# Nanobody designs against Pseudomonas flagellar protein FliT

The target was the flagellar protein FliT from Pseudomonas.

Target sequence: MTPADDLQRLLDLRVRFEQVLHREAWDDLKAVDSALRELLIDLRRHQPLSKEVLDACRDVQQIHGLALQRCQDECQRLRILMNHSEQPADGPSAYAWVESLR

Starting nanobody, numbered sequentially along the chain: QVQLQESGGGSVQAGGSLRLSCVASGSTSSINIIDWYRQAPGKQRELVAGIFVMGGTDYGDFVKGRFTISRDNAKNTVYLQMDSLKPEDTAVYYCAALDIRNPDNPRRYWGHGTQVTVSS

This is the structural model for those sequences.
Amino acid sequence: MTPADDLQRLLDLRVRFEQVLHREAWDDLKAVDSALRELLIDLRRHQPLSKEVLDACRDVQQIHGLALQRCQDECQRLRILMNHSEQPADGPSAYAWVESLR
Amino acid sequence: QVQLQESGGGSVQAGGSLRLSCVASGSTSSINIIDWYRQAPGKQRELVAGIFVMGGTDYGDFVKGRFTISRDNAKNTVYLQMDSLKPEDTAVYYCAALDIRNPDNPRRYWGHGTQVTVSS
Repeated sequence: MTPADDLQRLLDLRVRFEQVLHREAWDDLKAVDSALRELLIDLRRHQPLSKEVLDACRDVQQIHGLALQRCQDECQRLRILMNHSEQPADGPSAYAWVESLR
Repeated sequence: QVQLQESGGGSVQAGGSLRLSCVASGSTSSINIIDWYRQAPGKQRELVAGIFVMGGTDYGDFVKGRFTISRDNAKNTVYLQMDSLKPEDTAVYYCAALDIRNPDNPRRYWGHGTQVTVSS
């Protein structure tokens, strides 16, 4: 990819991260993160960067951090909920049931 | 479907170390986090450590820096390095994988567990 594409690639990635956040499309986050890493490698080779590219990079890095945090928070929330729901229907017998599965 | 297989459990003296492995297979592209849990007889299952697919980690409070979770993406394997082991760490350790693609019906897959025994 050439320096002429850098700004558009950053703007496209911003939109993709925004869609992950708005749609909670957490399974797409890995692909978008990989695309960002490839772009960052190219940006280091394209130094010096224009002001527009630098500003867009800052924006993408901010939304990238937000998307990662939101996905981790959702995983932690669901982990807690699933741990509670996987408690036995009858509390006192929970340990006996788990032991029988071993 | 996701299958998880733990290994690396065993018996060790207090102060010793073990490294647990969890190998994931099947439809793993949808997995968002892989956790280690432990359960001692008569106790509730508790979170030991988790590793988010994008690299974040967390640990149960009792770990206090003694354990380290890591991942080898090329091998679809998550590791739990356990150092400075204590008798109270004795438990069956389980690997779990969480899939949240459908927020109305999240799925969690469990391994079969591996025994860790720490002697005084």

All structures and binding effects described here came from computational prediction, not from laboratory measurement.

## Design 1: Val53→Trp

Val53→Trp was predicted to be binding-neutral. The starting nanobody had no reliable placement on FliT, and a large aromatic side chain at this CDR2 position did not give it one. The starting sequence remained the working design.

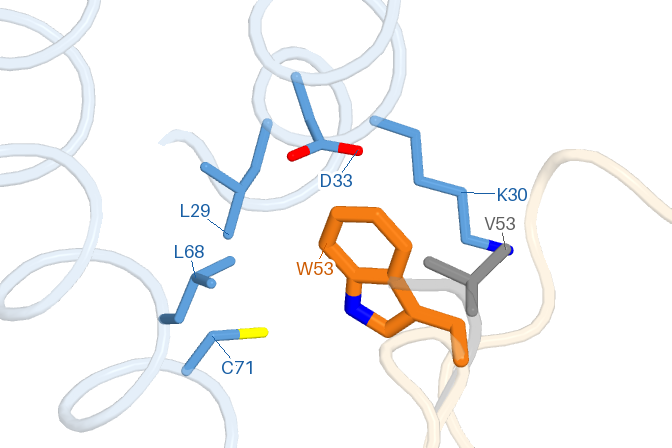
Val53→Trp near target Leu29, Lys30, Asp33 and Leu68, with the old side chain gray, the new one orange and target residues blue. These views use one predicted model apiece and draw its polar contacts as dashes; only those that persist from model to model count as bonds in the text.

## Design 2: Ser29→Gly

The model indicated that Ser29→Gly left binding about the same. Removing this small CDR1 side chain produced no dependable pose either, so there were no contacts to compare. The substitution was not kept.

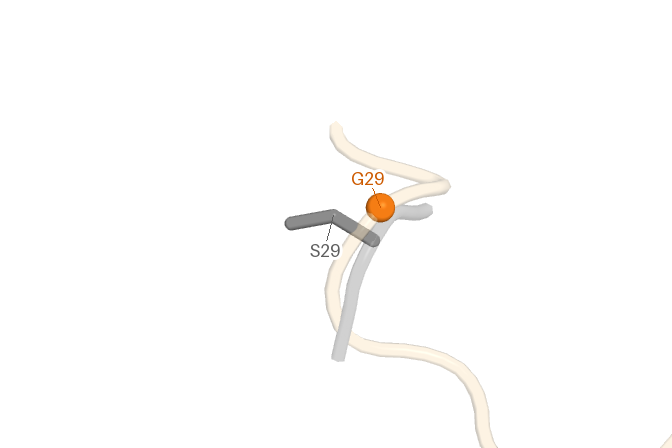
Ser29→Gly, with no target residue close enough to be drawn.

## Design 3: Asn32→Gln

With the working design as the baseline, Asn32→Gln raised predicted affinity. A defined pose appeared, in which the binder's Gln32, in CDR1, hydrogen-bonded to the backbone of target Trp26 and packed against target Cys71. Glutamine carries the same amide as asparagine on an arm one carbon longer, and that reach may have made the bond possible. This became the working design.

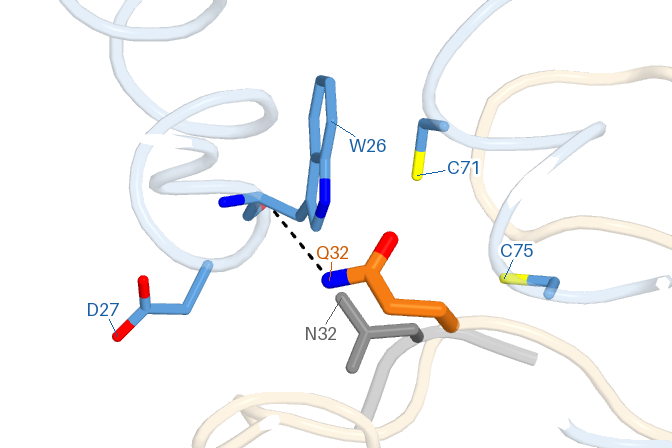
Asn32→Gln near target Trp26, Asp27, Cys71 and Cys75.

## Design 4: Val53→Trp + Pro103→Arg

Val53→Trp + Pro103→Arg was classed as affinity-enhancing in the prediction. Binder Val53 had made no consistent contact, whereas tryptophan lay against target Leu29, Lys30, Asp33 and Leu68. In CDR3, Pro103 had only grazed target Glu74, and arginine instead packed against target Glu24. The backbones of binder Ser29 and Ile31 also gained hydrogen bonds to target Lys30.

The broad indole ring plausibly helped by covering leucines and the nonpolar stem of the lysine, now that a pose existed, but the credit could not be divided between the substitutions. Both were carried forward.

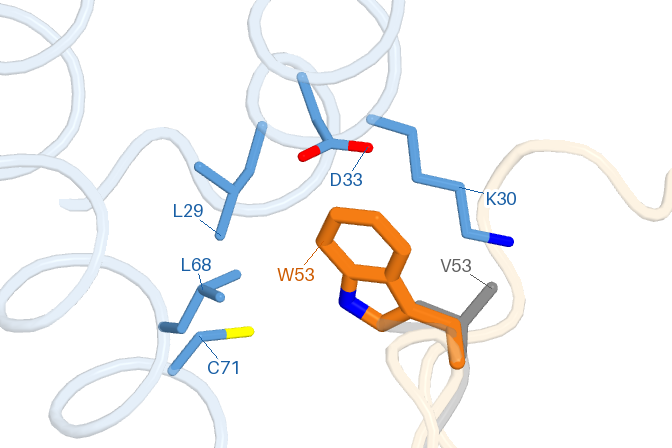
Val53→Trp near target Leu29, Lys30, Asp33 and Leu68.

## Design 5: Gly50→Ala

Gly50→Ala was a large predicted loss for binding. The binder's Gly50, in CDR2, had sat at the edge of contact with target Arg79, and with alanine the model could no longer place the nanobody reliably. Even a methyl group may have crowded that arginine, or the binder may have needed glycine's backbone freedom. Glycine stayed.

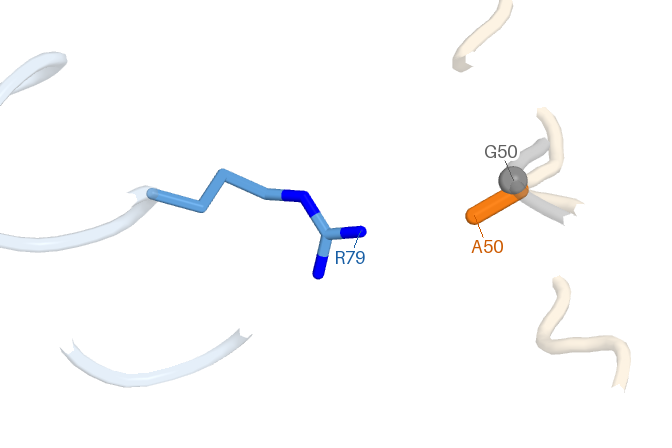
Gly50→Ala beside target Arg79.

## Design 6: Ser29→Gly + Arg108→His

According to the model, Ser29→Gly + Arg108→His greatly weakened the interface, and no trustworthy pose remained. Binder Ser29 had bonded to target Lys30 through its backbone. Binder Arg108, in CDR3, had packed on target Met82, hydrogen-bonded to Asn83 and formed a salt bridge with Glu86. Histidine is shorter and mostly uncharged, which made it the likelier cause, although the pairing left this unproven. Neither substitution was kept.

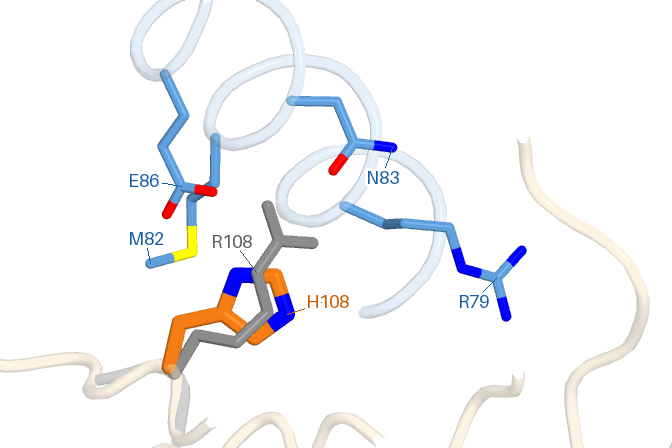
Arg108→His, laid onto the earlier design's pose, near target Arg79, Met82, Asn83 and Glu86.

## Design 7: Phe52→Trp

Relative to the working design, Phe52→Trp kept predicted affinity near baseline. In CDR2, phenylalanine had packed against target Cys71, Gln72 and Cys75, and tryptophan retained only the last two. Meanwhile binder Gln32 picked up contact with target Cys71, and binder Arg101 gained a backbone-to-backbone hydrogen bond with target Asp27. These changes may have cancelled out. Phenylalanine was retained.

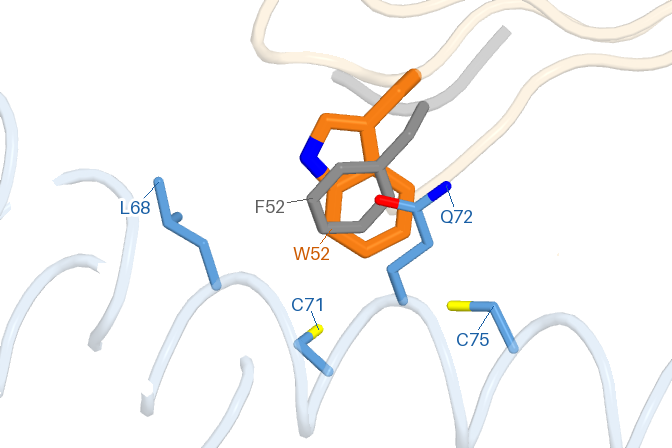
Phe52→Trp near target Leu68, Cys71, Gln72 and Cys75.

## Design 8: Ser29→Leu + Arg108→Tyr

The variant Ser29→Leu + Arg108→Tyr was predicted to be affinity-lowering. Binder Leu29 preserved the backbone hydrogen bond to target Lys30. Tyr108 packed on target Arg79 and Met82 but lacked arginine's hydrogen bond to Asn83 and salt bridge to Glu86. Binder Ile100 also lost contact with target Trp26. Aromatic packing apparently did not replace the polar contacts, though a cost from the leucine could not be excluded. The pair was discarded.

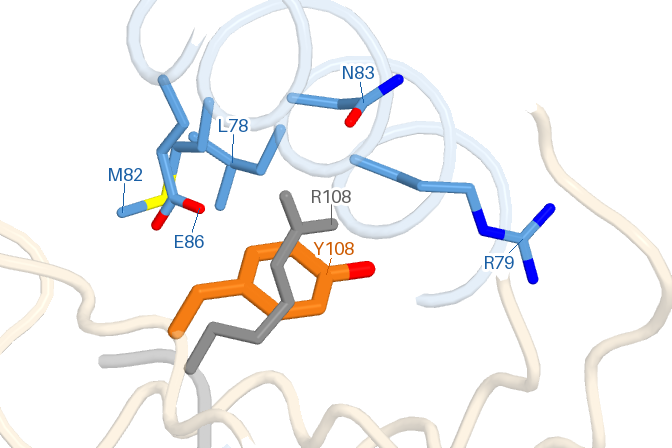
Arg108→Tyr near target Leu78, Arg79, Met82, Asn83 and Glu86.

## Design 9: Arg108→Lys

Arg108→Lys came out as a large loss for modelled binding. Lysine still packed on target Met82 and hydrogen-bonded to Asn83, and binder Asp35 gained packing against target Arg79, but the salt bridge to target Glu86 was gone.

Positive charge alone was therefore insufficient. Arginine's longer reach and forked guanidinium group probably let it engage Asn83 and Glu86 together, which none of its replacements was seen to do. The contacts did not explain why lysine fared worse than the tyrosine-containing pair. Arg108 stayed.

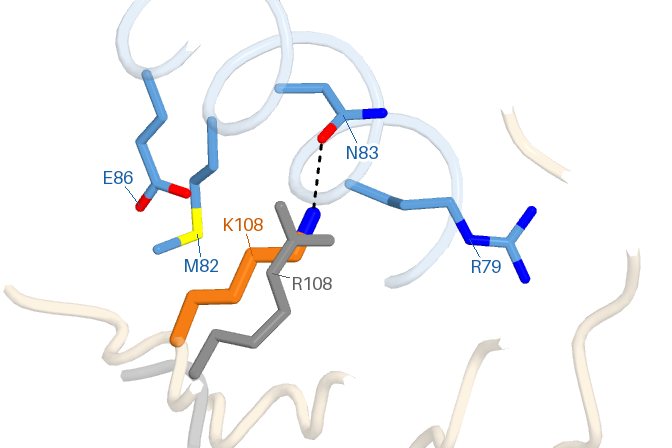
Arg108→Lys near target Arg79, Met82, Asn83 and Glu86.

## Design 10: Gln32→Glu + Gly50→Ile

The model had Gln32→Glu + Gly50→Ile weakening the interface severely, with no reliable pose left. Binder Gln32 had hydrogen-bonded to the target's Trp26 backbone and packed on Cys75. Glutamate has a similar shape but is charged and lacks the amide's hydrogen-bond donor. Isoleucine added bulk near target Arg79, where alanine had already been too much. The change at position 50 could thus have sufficed, leaving glutamate's own effect unknown. Both were dropped.

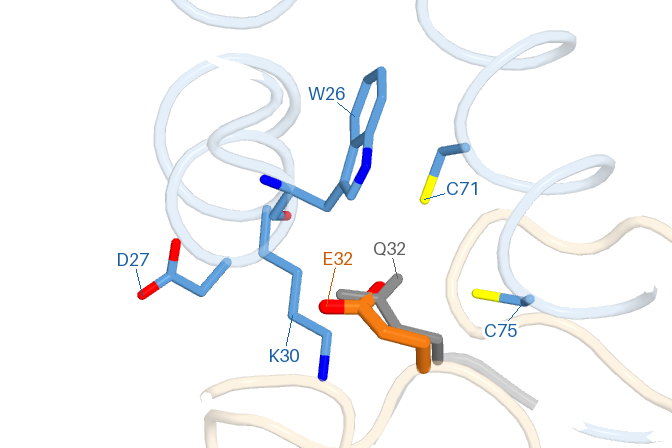
Gln32→Glu near target Trp26, Asp27, Lys30, Cys71 and Cys75.

## Design 11: Trp53→Leu + Arg101→Tyr

Against the working design, Trp53→Leu + Arg101→Tyr lowered expected affinity. Binder Leu53 touched only target Lys30, giving up tryptophan's contacts with target Leu29, Asp33 and Leu68. In CDR3, Tyr101 packed on target Asp27 as arginine had. The pose shifted, and binder Ser29 and Ile31 lost their backbone bonds to target Lys30.

The smaller side chain at 53 may have loosened CDR1's seating, but removing a positive charge beside an aspartate could also have contributed. The working design was unchanged.

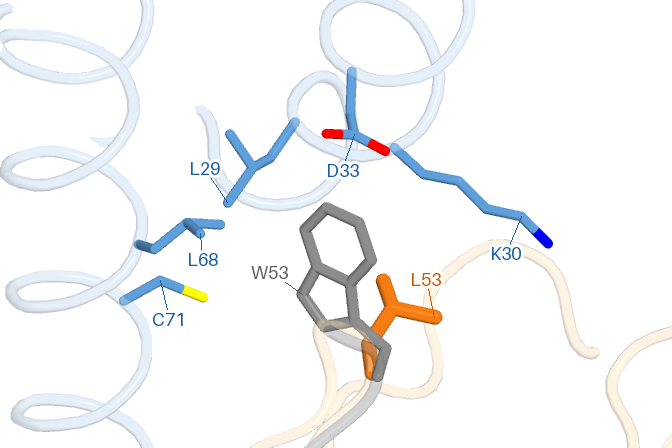
Trp53→Leu near target Leu29, Lys30, Asp33 and Leu68.

## Design 12: Trp53→Phe + Pro106→Trp

Trp53→Phe + Pro106→Trp was rated strongly affinity-lowering by the model, which could not settle on a pose. Phenylalanine offered a smaller ring to the target patch around Lys30 and Leu68. In CDR3, Pro106 had rested against target Leu78 and Met82, where tryptophan may have been too bulky. Either substitution could have been responsible, and neither was adopted.

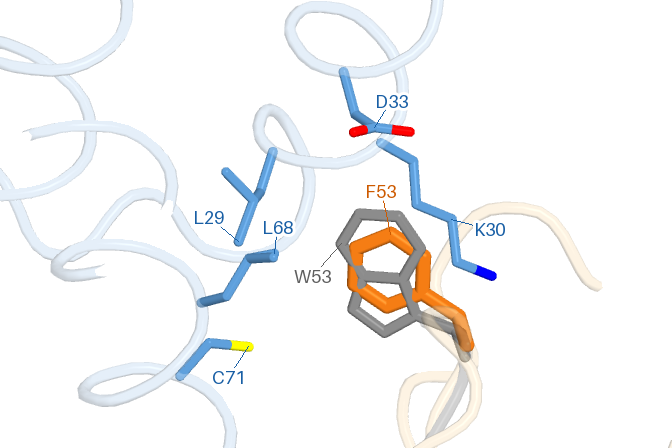
Trp53→Phe, laid onto the earlier design's pose, near target Leu29, Lys30, Asp33 and Leu68.

## Design 13: Asp35→Gln

Asp35→Gln was a major loss for predicted binding. The binder's Asp35, in CDR1, had formed a salt bridge with target Arg79, and with glutamine the pose became uncertain. A longer, neutral amide can hydrogen-bond but cannot balance arginine's charge, which suggested that this ion pair anchored the complex. Aspartate stayed.

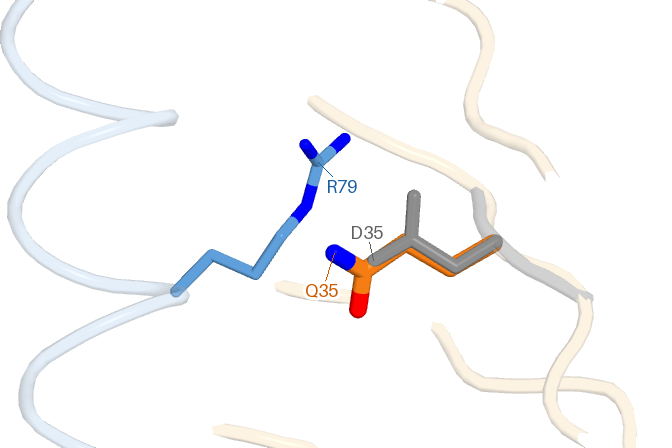
Asp35→Gln, laid onto the earlier design's pose, beside target Arg79.

## Design 14: Ile33→Leu + Ile100→Val

In the model, Ile33→Leu + Ile100→Val strengthened the interface. In CDR1, Leu33 kept isoleucine's packing on target Cys75 and also reached Arg79. In CDR3, Val100 retained target Trp26 but gave up Cys75 and Leu78. Nearby, binder Thr28 gained a backbone hydrogen bond to target Lys30, binder Ser30 met target Asp27, and binder Gln32 packed on target Cys71.

Reshaping these hydrophobic side chains may have let CDR1 settle closer, although neither was tested alone. Both entered the working design.

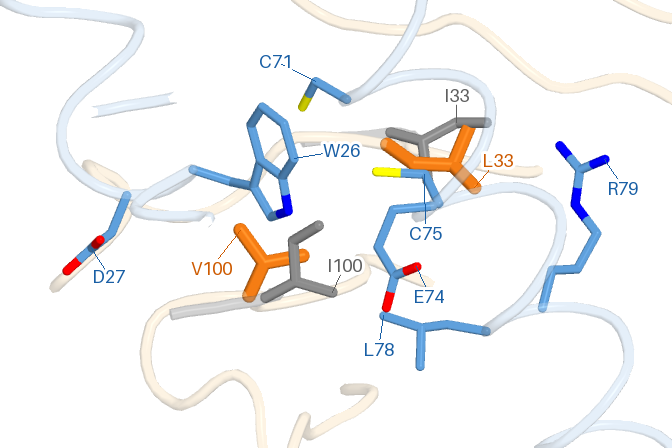
Ile33→Leu + Ile100→Val near target Trp26, Cys75, Leu78 and Arg79.

## Design 15: Pro106→Ala

Compared with the working design, Pro106→Ala raised computed affinity. Alanine packed on target Leu78 as proline had, and the contact changes lay elsewhere. Binder Val100 reached target Leu78, and binder Arg101 formed backbone-to-backbone hydrogen bonds with target Trp26 and Asp27. Binder Thr28 lost its bond to target Lys30, and binder Leu98 its contact with target Leu78.

Removing proline's ring probably let CDR3 adjust while keeping a small side chain against the helix, unlike the earlier tryptophan. Ala106 was carried forward.

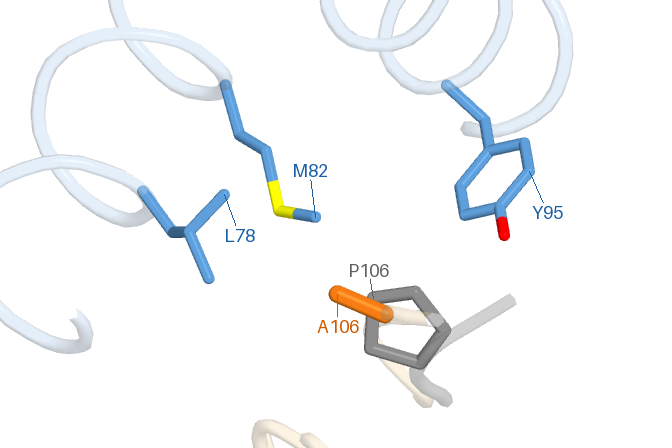
Pro106→Ala near target Leu78, Met82 and Tyr95.

## Design 16: Ser29→Gly

This time Ser29→Gly was classed as affinity-preserving in the prediction. Binder Gly29 made the same backbone hydrogen bond to target Lys30 as serine, so the side chain appeared dispensable. That also pointed toward Arg108→His as the main problem in Design 6, although the background differed. Serine was retained.

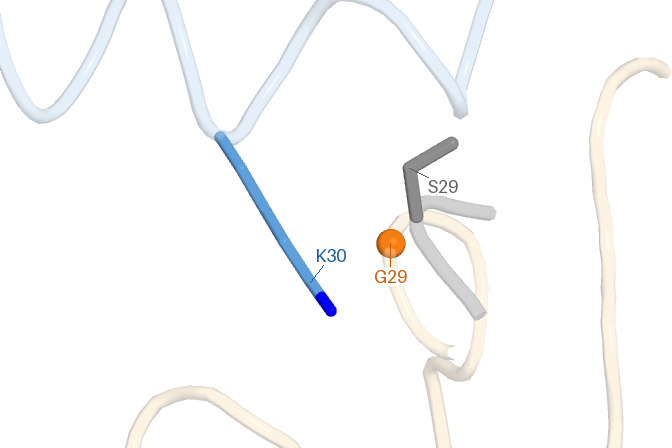
Ser29→Gly beside target Lys30.

## Final design and what the predictions favored

Design 15 was the best overall, carrying Asn32→Gln + Ile33→Leu + Val53→Trp + Ile100→Val + Pro103→Arg + Pro106→Ala. It had a confidently modelled interface and far better predicted binding than the start.

Final sequence: QVQLQESGGGSVQAGGSLRLSCVASGSTSSIQLIDWYRQAPGKQRELVAGIFWMGGTDYGDFVKGRFTISRDNAKNTVYLQMDSLKPEDTAVYYCAALDVRNRDNARRYWGHGTQVTVSS

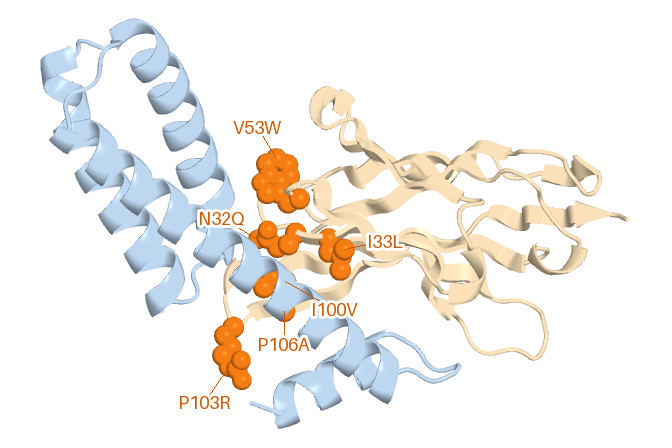
The whole final complex, with the target pale blue, the binder pale orange and side chains that differ from the start as orange spheres.

The predictions favored a nonpolar center with polar anchors on either side. Binder Leu33, Phe52, Leu98, Val100 and Ala106 together covered target Trp26, Cys75, Leu78 and Met82. On one side, target Arg79 formed salt bridges with binder Asp35 and Asp58, while target Asn83 hydrogen-bonded to binder Tyr37 and Arg108, the latter also pairing with target Glu86. On the other, the binder's Gln32 amide and Arg101 backbone engaged the main chain around target Trp26, and the CDR1 backbone held target Lys30.

The model preferred glutamine at binder position 32, an acid at 35, glycine at 50, a small, non-proline residue at 106 and specifically arginine at 108. Tryptophan at 53 was supported only by paired changes and finally touched just target Lys30, with binder Met54 covering target Asp33 and Leu68. Position 29 tolerated serine or glycine, and 52 either phenylalanine or tryptophan. The clearest things to avoid, by these predictions, were adding a side chain at 50, neutralizing 35 and replacing Arg108, even with lysine.